Substitutions in a minibinder against a Pedobacter 5'-nucleotidase

The target was a 5'-nucleotidase from Pedobacter, or possibly one domain of it. The site combined largely hydrophobic helices near its N-terminus with a beta-strand region carrying polar and charged residues.

Target sequence: MESKRRSFLKNASILAGTALVSSPLSALAEVNKTIKSLANGHHLTVYHTGNLKGHLESNAEQLGGLREIHKLIERQEHSGLILDVGNFMGKVPAYEVISQMNRAGYHAAAIGANELSAGQEELAALLPDLSFPLVSCNYKFSNPALSAEVKTYVIIHFGRLKIGITGLAEKVQVEGLRFQDPYLSLNKVSAFLKTEKKCDFVICLSNLNAEDKSYSNIYLAGRSAYVDFIIGKNGTKVMSGAMISRNSKKEEVVLSQVGYDGIILGKTSFKWNDLKEKSGFSHQYLVAGLPLKNNEKQAGRMLHKMATANA

The 71-residue starting binder: MSSKKERLFRRMIRRFGIALEDIGLDEEEVEAIRSFIEKLYKINEELGLQFLFAMSALASEYGGVFIEEED

Predicted complex (target, then binder):
Amino acid sequence: MESKRRSFLKNASILAGTALVSSPLSALAEVNKTIKSLANGHHLTVYHTGNLKGHLESNAEQLGGLREIHKLIERQEHSGLILDVGNFMGKVPAYEVISQMNRAGYHAAAIGANELSAGQEELAALLPDLSFPLVSCNYKFSNPALSAEVKTYVIIHFGRLKIGITGLAEKVQVEGLRFQDPYLSLNKVSAFLKTEKKCDFVICLSNLNAEDKSYSNIYLAGRSAYVDFIIGKNGTKVMSGAMISRNSKKEEVVLSQVGYDGIILGKTSFKWNDLKEKSGFSHQYLVAGLPLKNNEKQAGRMLHKMATANA
Amino acid sequence: MSSKKERLFRRMIRRFGIALEDIGLDEEEVEAIRSFIEKLYKINEELGLQFLFAMSALASEYGGVFIEEED
Repeated sequence: MESKRRSFLKNASILAGTALVSSPLSALAEVNKTIKSLANGHHLTVYHTGNLKGHLESNAEQLGGLREIHKLIERQEHSGLILDVGNFMGKVPAYEVISQMNRAGYHAAAIGANELSAGQEELAALLPDLSFPLVSCNYKFSNPALSAEVKTYVIIHFGRLKIGITGLAEKVQVEGLRFQDPYLSLNKVSAFLKTEKKCDFVICLSNLNAEDKSYSNIYLAGRSAYVDFIIGKNGTKVMSGAMISRNSKKEEVVLSQVGYDGIILGKTSFKWNDLKEKSGFSHQYLVAGLPLKNNEKQAGRMLHKMATANA
Repeated sequence: MSSKKERLFRRMIRRFGIALEDIGLDEEEVEAIRSFIEKLYKINEELGLQFLFAMSALASEYGGVFIEEED
């Protein structure tokens, strides 16, 4: 901590000095040169959650909650993208959830039914407090602030990697909200992200519900193109790890599940070689509130229990 | 004209403040740095954004995160 602080302050002072003694154009050129010299990622780690439902604290079994998710991420050896598939709101005040998600360092989230439960105006009022974008490729909002601020996609530059991220969710009954077909909407945005924006990797944050058997993440993956990673709940099938499916172009799509109440943290890492060709991936589910030792084995058991409890 | 850039800037500067606290800066240090970046942004919006990205990169092991949003 002190070493990181000193290193930051030293380098930041040098960069600040450059910006002060240069014209704005020359300063911009030097800042851009510095950014390029610091970027060195051939590695992407994605930490992912969903269905937090406003659980900030651990449950009676001392498991889960967003605070424990944050602690678990801090214990990981690698920083990464922190993403949520939606339904992070719940019974506690919205500002408390947002504050802790900002604190935990979330980079993007999809919108689920919980975020819209009090209507568009209530969600719009929260937008200034978010430190991360909300994404949806299949919701259209009548509210002007939501229409302007909720993004169809975002592109995150993670080191040298260009990561396209979109979200989608189930139909909900909200005045002025227009629901679009998630399969068609995803294909439109993923094609754009891959072919026009030249993203190296495309992630879909999915808040689909198994209630409609026509909208599952396995089906979504099979009908997709140019999507590399889908995060969301699978239908009735329980997985101990990530599932690999083939899309409409016969390319691999990695699928991962989410838990609920902040109990499960997904951790998926991808590697590229020097030619920006994918060279490997690894996947873990981790349980918030448990020690790191044997955590992955325990997470597999917890996912199985969560799936059978819904039966 | 620059409302999209301003919203991006506000989001990114809030995230950056949290990252600074995580590496051990106190509130006075965070505020001083934030104020400097805001002054740069008022002089030149692109300079302010790129400087914020460079500072974020200095505060992290993975070379920074820059969020490019749709136009």

All binding outcomes and structures here came from computation, and none was measured. A script built each mutant from the running best, initially the starting design, which had no reliable placement on the target. Residues belong to the binder unless marked as the target's.

The first mutant changed Arg14 to Thr in helix 1, Met55 to Ile in helix 3 and Phe66 to Asp in the strand, and was inferior by the score. It lost a positive charge and traded an aromatic ring for an acid, but neither design docked convincingly, so contacts could not explain the result.

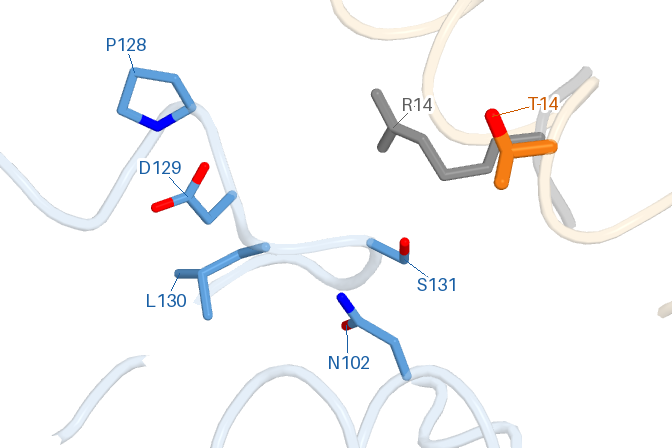
Arg14 to Thr near target Asp129 and Ser131, with the old side chain gray, the new one orange and target residues blue. Only one of the repeated predictions is pictured each time, with dashes for its possible hydrogen bonds; a bond that most other predictions lack is treated as absent in the text.

Changing Leu20 to Phe and Asp22 to Trp in helix 1, with Leu25 to Tyr in the following loop, was predicted to diminish binding. The added aromatic surface produced no dependable pose, and the starting design stayed.

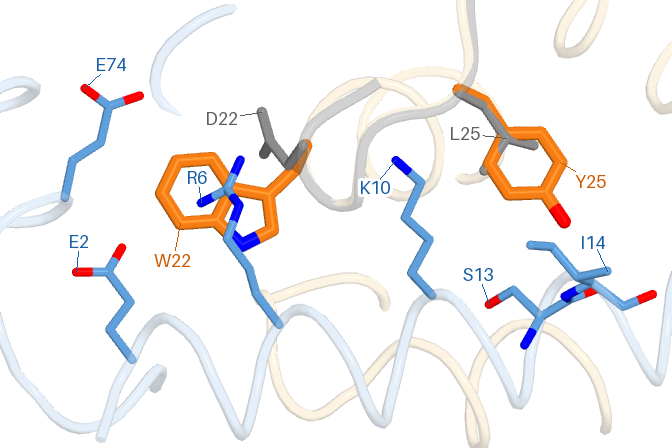
Leu25 to Tyr and Asp22 to Trp, with target Arg6, Lys10 and Ile14.

With Tyr41 to Phe in helix 2, plus Ala57 to Ser and Glu61 to Ala in helix 3, the next mutant was expected to be a much stronger binder. A well-defined pose appeared. Ala61 rested against target Ile35, Ser57 grazed target Ile35 and His157, and Phe41 made no lasting target contact. Removing a carboxylate beside a hydrophobic residue plausibly helped helix 3 settle, though no substitution was tested alone. This became the running best.

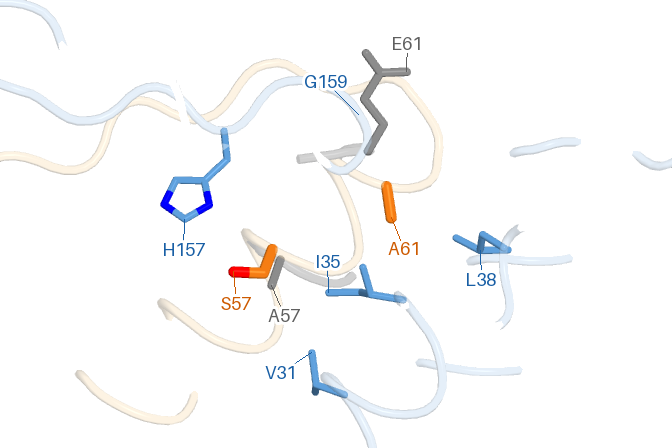
Glu61 to Ala and Ala57 to Ser, with target Ile35, Leu38 and His157.

Leu25 to Gly, Phe36 to Trp in helix 2 and Met55 to Asn together proved far inferior by the score. Leu25 had lain against target Arg5, Phe8 and Leu9, Phe36 against target Ala16 and Leu20, and Met55 against target Phe8, Ala12 and Leu15. The mutant could not be placed reliably, perhaps because glycine and asparagine stripped away hydrophobic cover while tryptophan crowded the fit.

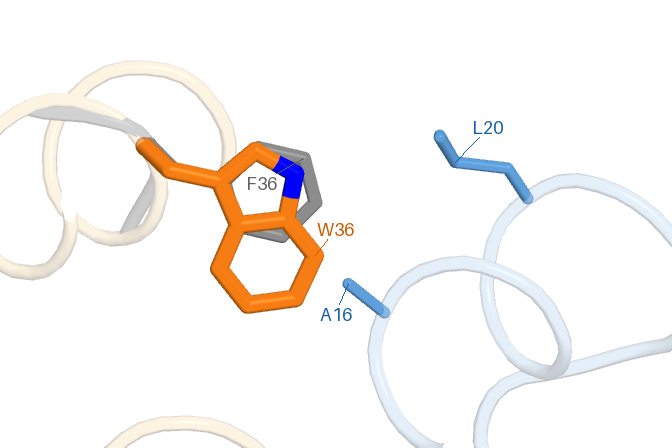
Phe36 to Trp, overlaid on the earlier pose, with target Ala16 and Leu20.

Changing Arg11 to Tyr and Ile23 to Ser in helix 1, along with Met55 to Ile, was predicted to diminish binding sharply. Arg11 had formed a salt bridge with target Glu149, despite the nearby positive charge of target Lys151, and Ile23 had joined Met55 on target Phe8. Losing both a charge pair and nonpolar packing could explain why no clear pose remained.

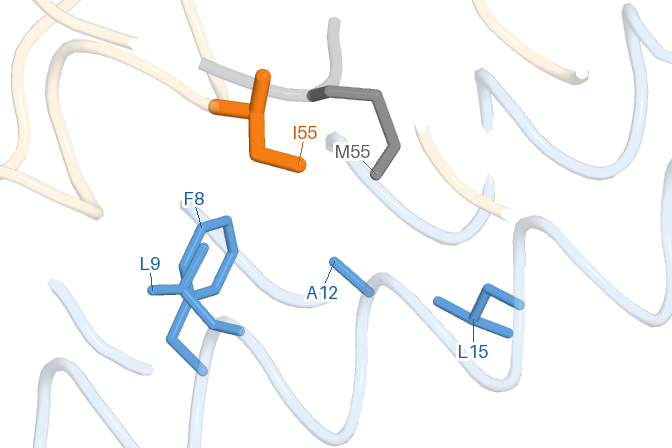
Met55 to Ile, with target Phe8, Leu9, Ala12 and Leu15.

Phe36 to Lys, Leu58 to Gln in helix 3 and Glu70 to Ala in the tail gave what was expected to be a far weaker binder. Leu58 had touched target Phe8 and Thr34, while Glu70 had lain along target Lys151 through Tyr153, hydrogen bonding to the backbone of target Thr152. The placement became uncertain. Polar groups at 36 and 58 were probably costly to bury, and alanine lacked glutamate's reach.

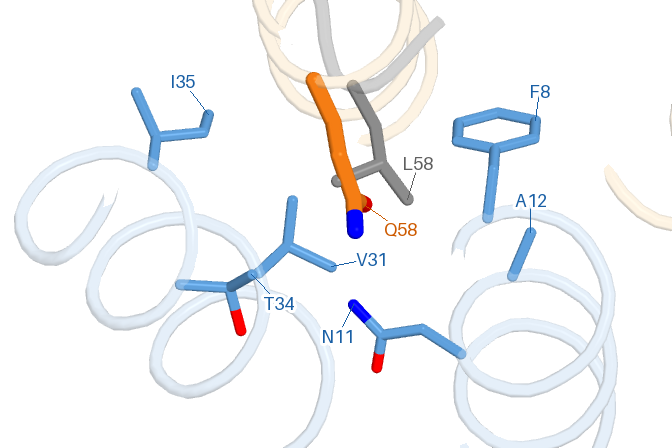
Leu58 to Gln, with target Phe8, Val31 and Thr34.

The next mutant carried Ser3 to Glu, Leu8 to Tyr and Arg14 to Lys, all in helix 1, and was far superior by the score. None of these positions contacted the target steadily before or after. Glu70 gained another hydrogen bond to target Thr152, but the contacts otherwise left this large gain unexplained. All three substitutions entered the running best.

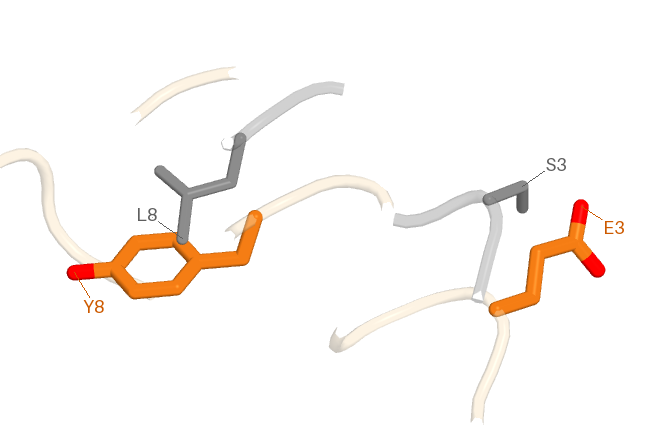
Ser3 to Glu and Leu8 to Tyr, with no target residue near enough to draw.

Combining Leu20 to Ile, Phe36 to Trp and Ser60 to Leu was predicted to diminish binding greatly. Leu20 had contacted target Phe8, and Phe36 had covered target Ala16, Ala19 and Leu20. Ser60, in helix 3, had hydrogen bonded to the backbones of target His157 and Gly159. No trustworthy pose survived, possibly because leucine put bulk in place of a small hydroxyl, or because the hydrophobic contacts depended on shape.

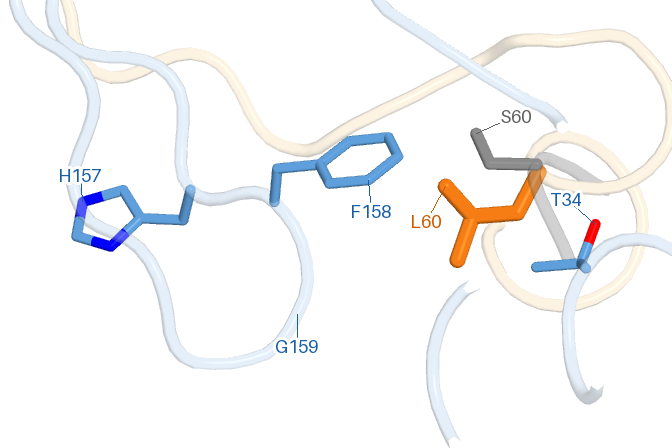
Ser60 to Leu, with target His157, Phe158 and Gly159.

A mutant with Ser60 to Asn, Ala61 to Pro and, in the loop after helix 3, Val65 to Tyr was expected to be a weaker binder. Asn60 hydrogen bonded to target Ser79 instead. Ala61 had by then been making a backbone hydrogen bond to target Asn40, whereas Pro61 met target Leu38, Ala39 and Gly159. Tyr65 lost valine's contact with target Phe158. Elsewhere, Arg7 gained a salt bridge with target Glu149, but Phe36 left target Ala16 and Leu20. Proline may have distorted the helix end and shifted the binder.

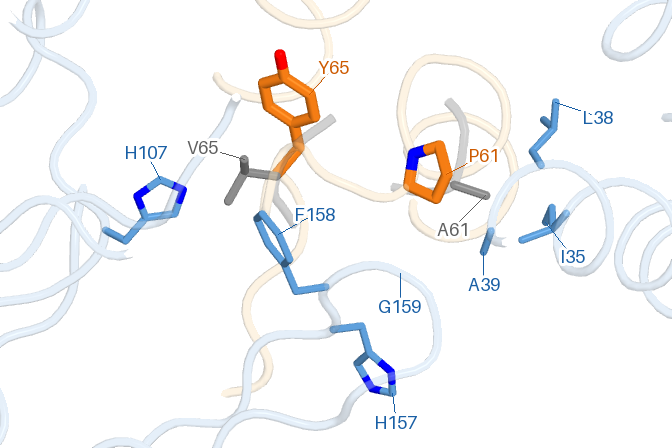
Ala61 to Pro and Val65 to Tyr, with target Leu38, Ala39, Phe158 and Gly159.

Met55 to Val, Ser60 to Lys and Glu69 to Asp made a mutant far inferior by the score, with no settled pose. Met55 had reached target Phe8 and Ala12, and Glu69, in the strand, had leaned on target Lys151. Shorter side chains may have fallen short of both spots, while lysine was probably too large for serine's place beside target His157.

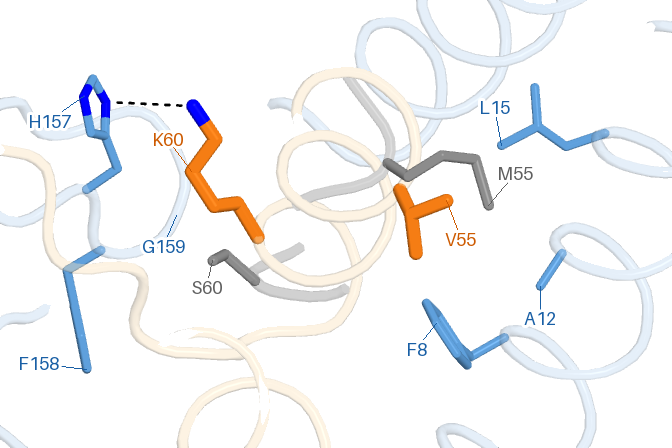
Ser60 to Lys and Met55 to Val, with target Phe8, Ala12, His157 and Gly159.

Changing Arg11 to Trp, Gly64 to Ala and Phe66 to Met was predicted to diminish binding severely. Gly64, in the loop, had only brushed target His157, but Phe66 had packed against that residue and paired with its backbone. The docking became unreliable. Methionine could in principle keep the backbone bond, so the missing ring, the lost Arg11 salt bridge or a stiffer loop were plausible causes.

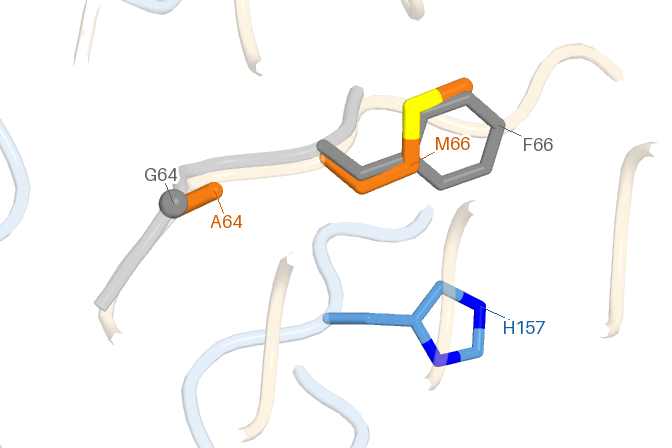
Phe66 to Met and Gly64 to Ala, with target His157.

With Lys4 to Arg in helix 1, Leu20 to Asp and Phe66 to Asp, the design was expected to be a much weaker binder. Lys4 had no steady target partner. The aspartates more likely explained the loss of a defined pose, since they put charges where nonpolar side chains had met target Phe8 and His157.

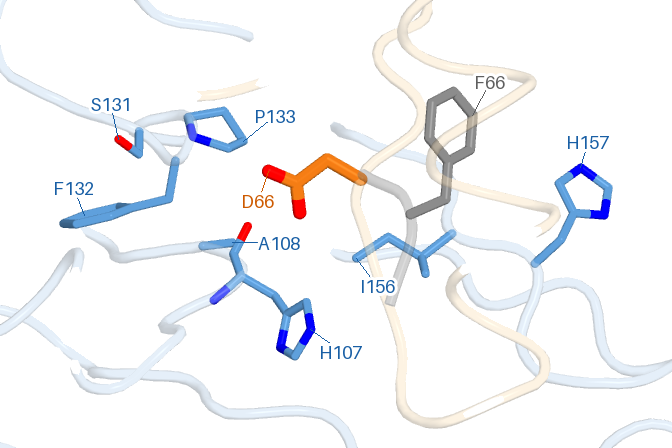
Phe66 to Asp, with target Pro133, Ile156 and His157.

The combination of Arg15 to Ile, Phe36 to Tyr and Glu68 to Asp was far inferior by the score. Arg15, in helix 1, had hydrogen bonded to the backbone of target Ser131. Glu68, in the strand, had paired backbones with target Ile155 and hydrogen bonded to target His157. No convincing placement emerged. Isoleucine offered no side-chain donor, aspartate had less reach, and tyrosine's hydroxyl may have suited the nonpolar patch poorly.

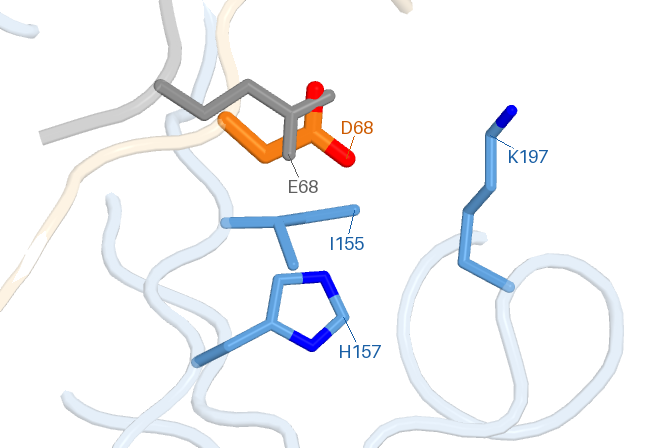
Glu68 to Asp, with target Ile155, His157 and Lys197.

Gln50 to Asn in helix 3, Ala61 to Lys and Glu70 to Leu were together predicted to diminish binding greatly. Asn50 kept glutamine's contact with target Leu28 and added a hydrogen bond to target Asn32, Lys61 only skimmed target Leu38 and Ser79, and Leu70 let go of the target. Ile33, Leu40 and Glu46 gained packing on the target's helices, but Arg11 and Arg15 lost their partners. The extra helical contact apparently could not replace the polar anchors.

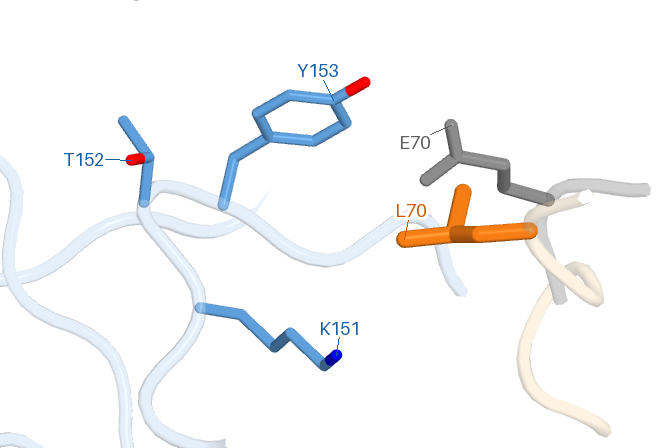
Glu70 to Leu, with target Lys151, Thr152 and Tyr153.

Changing Ile13 to Leu, Arg34 to Lys and Ser56 to Ala, one in each helix, was predicted to boost binding. None held a target contact before or after, so the interface offered no direct explanation. Leucine and alanine favor helices more than the residues they replaced, which may have steadied the fold. These substitutions were kept.

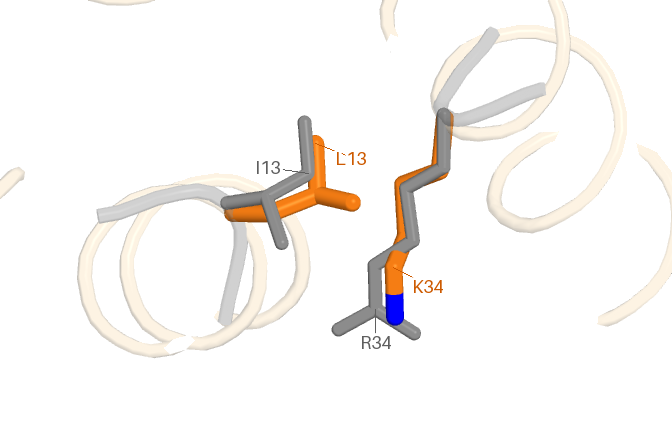
Ile13 to Leu and Arg34 to Lys, with no target residue within drawing range.

That mutant was the overall best, far superior to the start by the score and with a confidently predicted interface. It carried Glu3, Tyr8, Leu13, Lys14, Lys34, Phe41, Ala56, Ser57 and Ala61.

Its sequence: MSEKKERYFRRMLKRFGIALEDIGLDEEEVEAIKSFIEKLFKINEELGLQFLFAMASLASAYGGVFIEEED

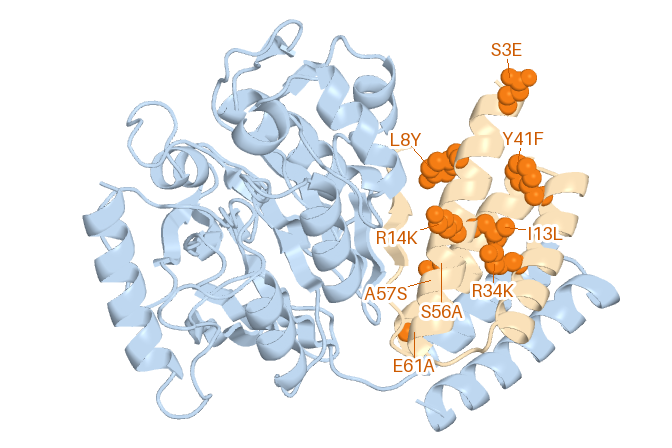
The final complex, with the target pale blue, the binder pale orange and side chains differing from the start as orange spheres.

The predictions favored hydrophobic cover for the target's helices: Leu20, Ile23, Leu25, Leu58 and Tyr62 around target Phe8, flexible Met55 on target Ala12, Phe36 over target Ala16, Ala19 and Leu20, and Phe51 on target Ala27 and Leu28. They also favored a strand pairing with target His157 and Ile155 through aromatic Phe66 and long, acidic Glu68, supported by nonpolar Val65 and Ile67. The preferred polar anchors were arginines at 11 and 15, a small serine at 60 and glutamates at 69 and 70, with alanine the best residue tried at 61.

They disfavored polar or reshaped side chains in the hydrophobic patch, bulk at 60, charge or proline at 61, and shortened acids in the strand. Because substitutions always came in groups, each of these single-position preferences remained an inference.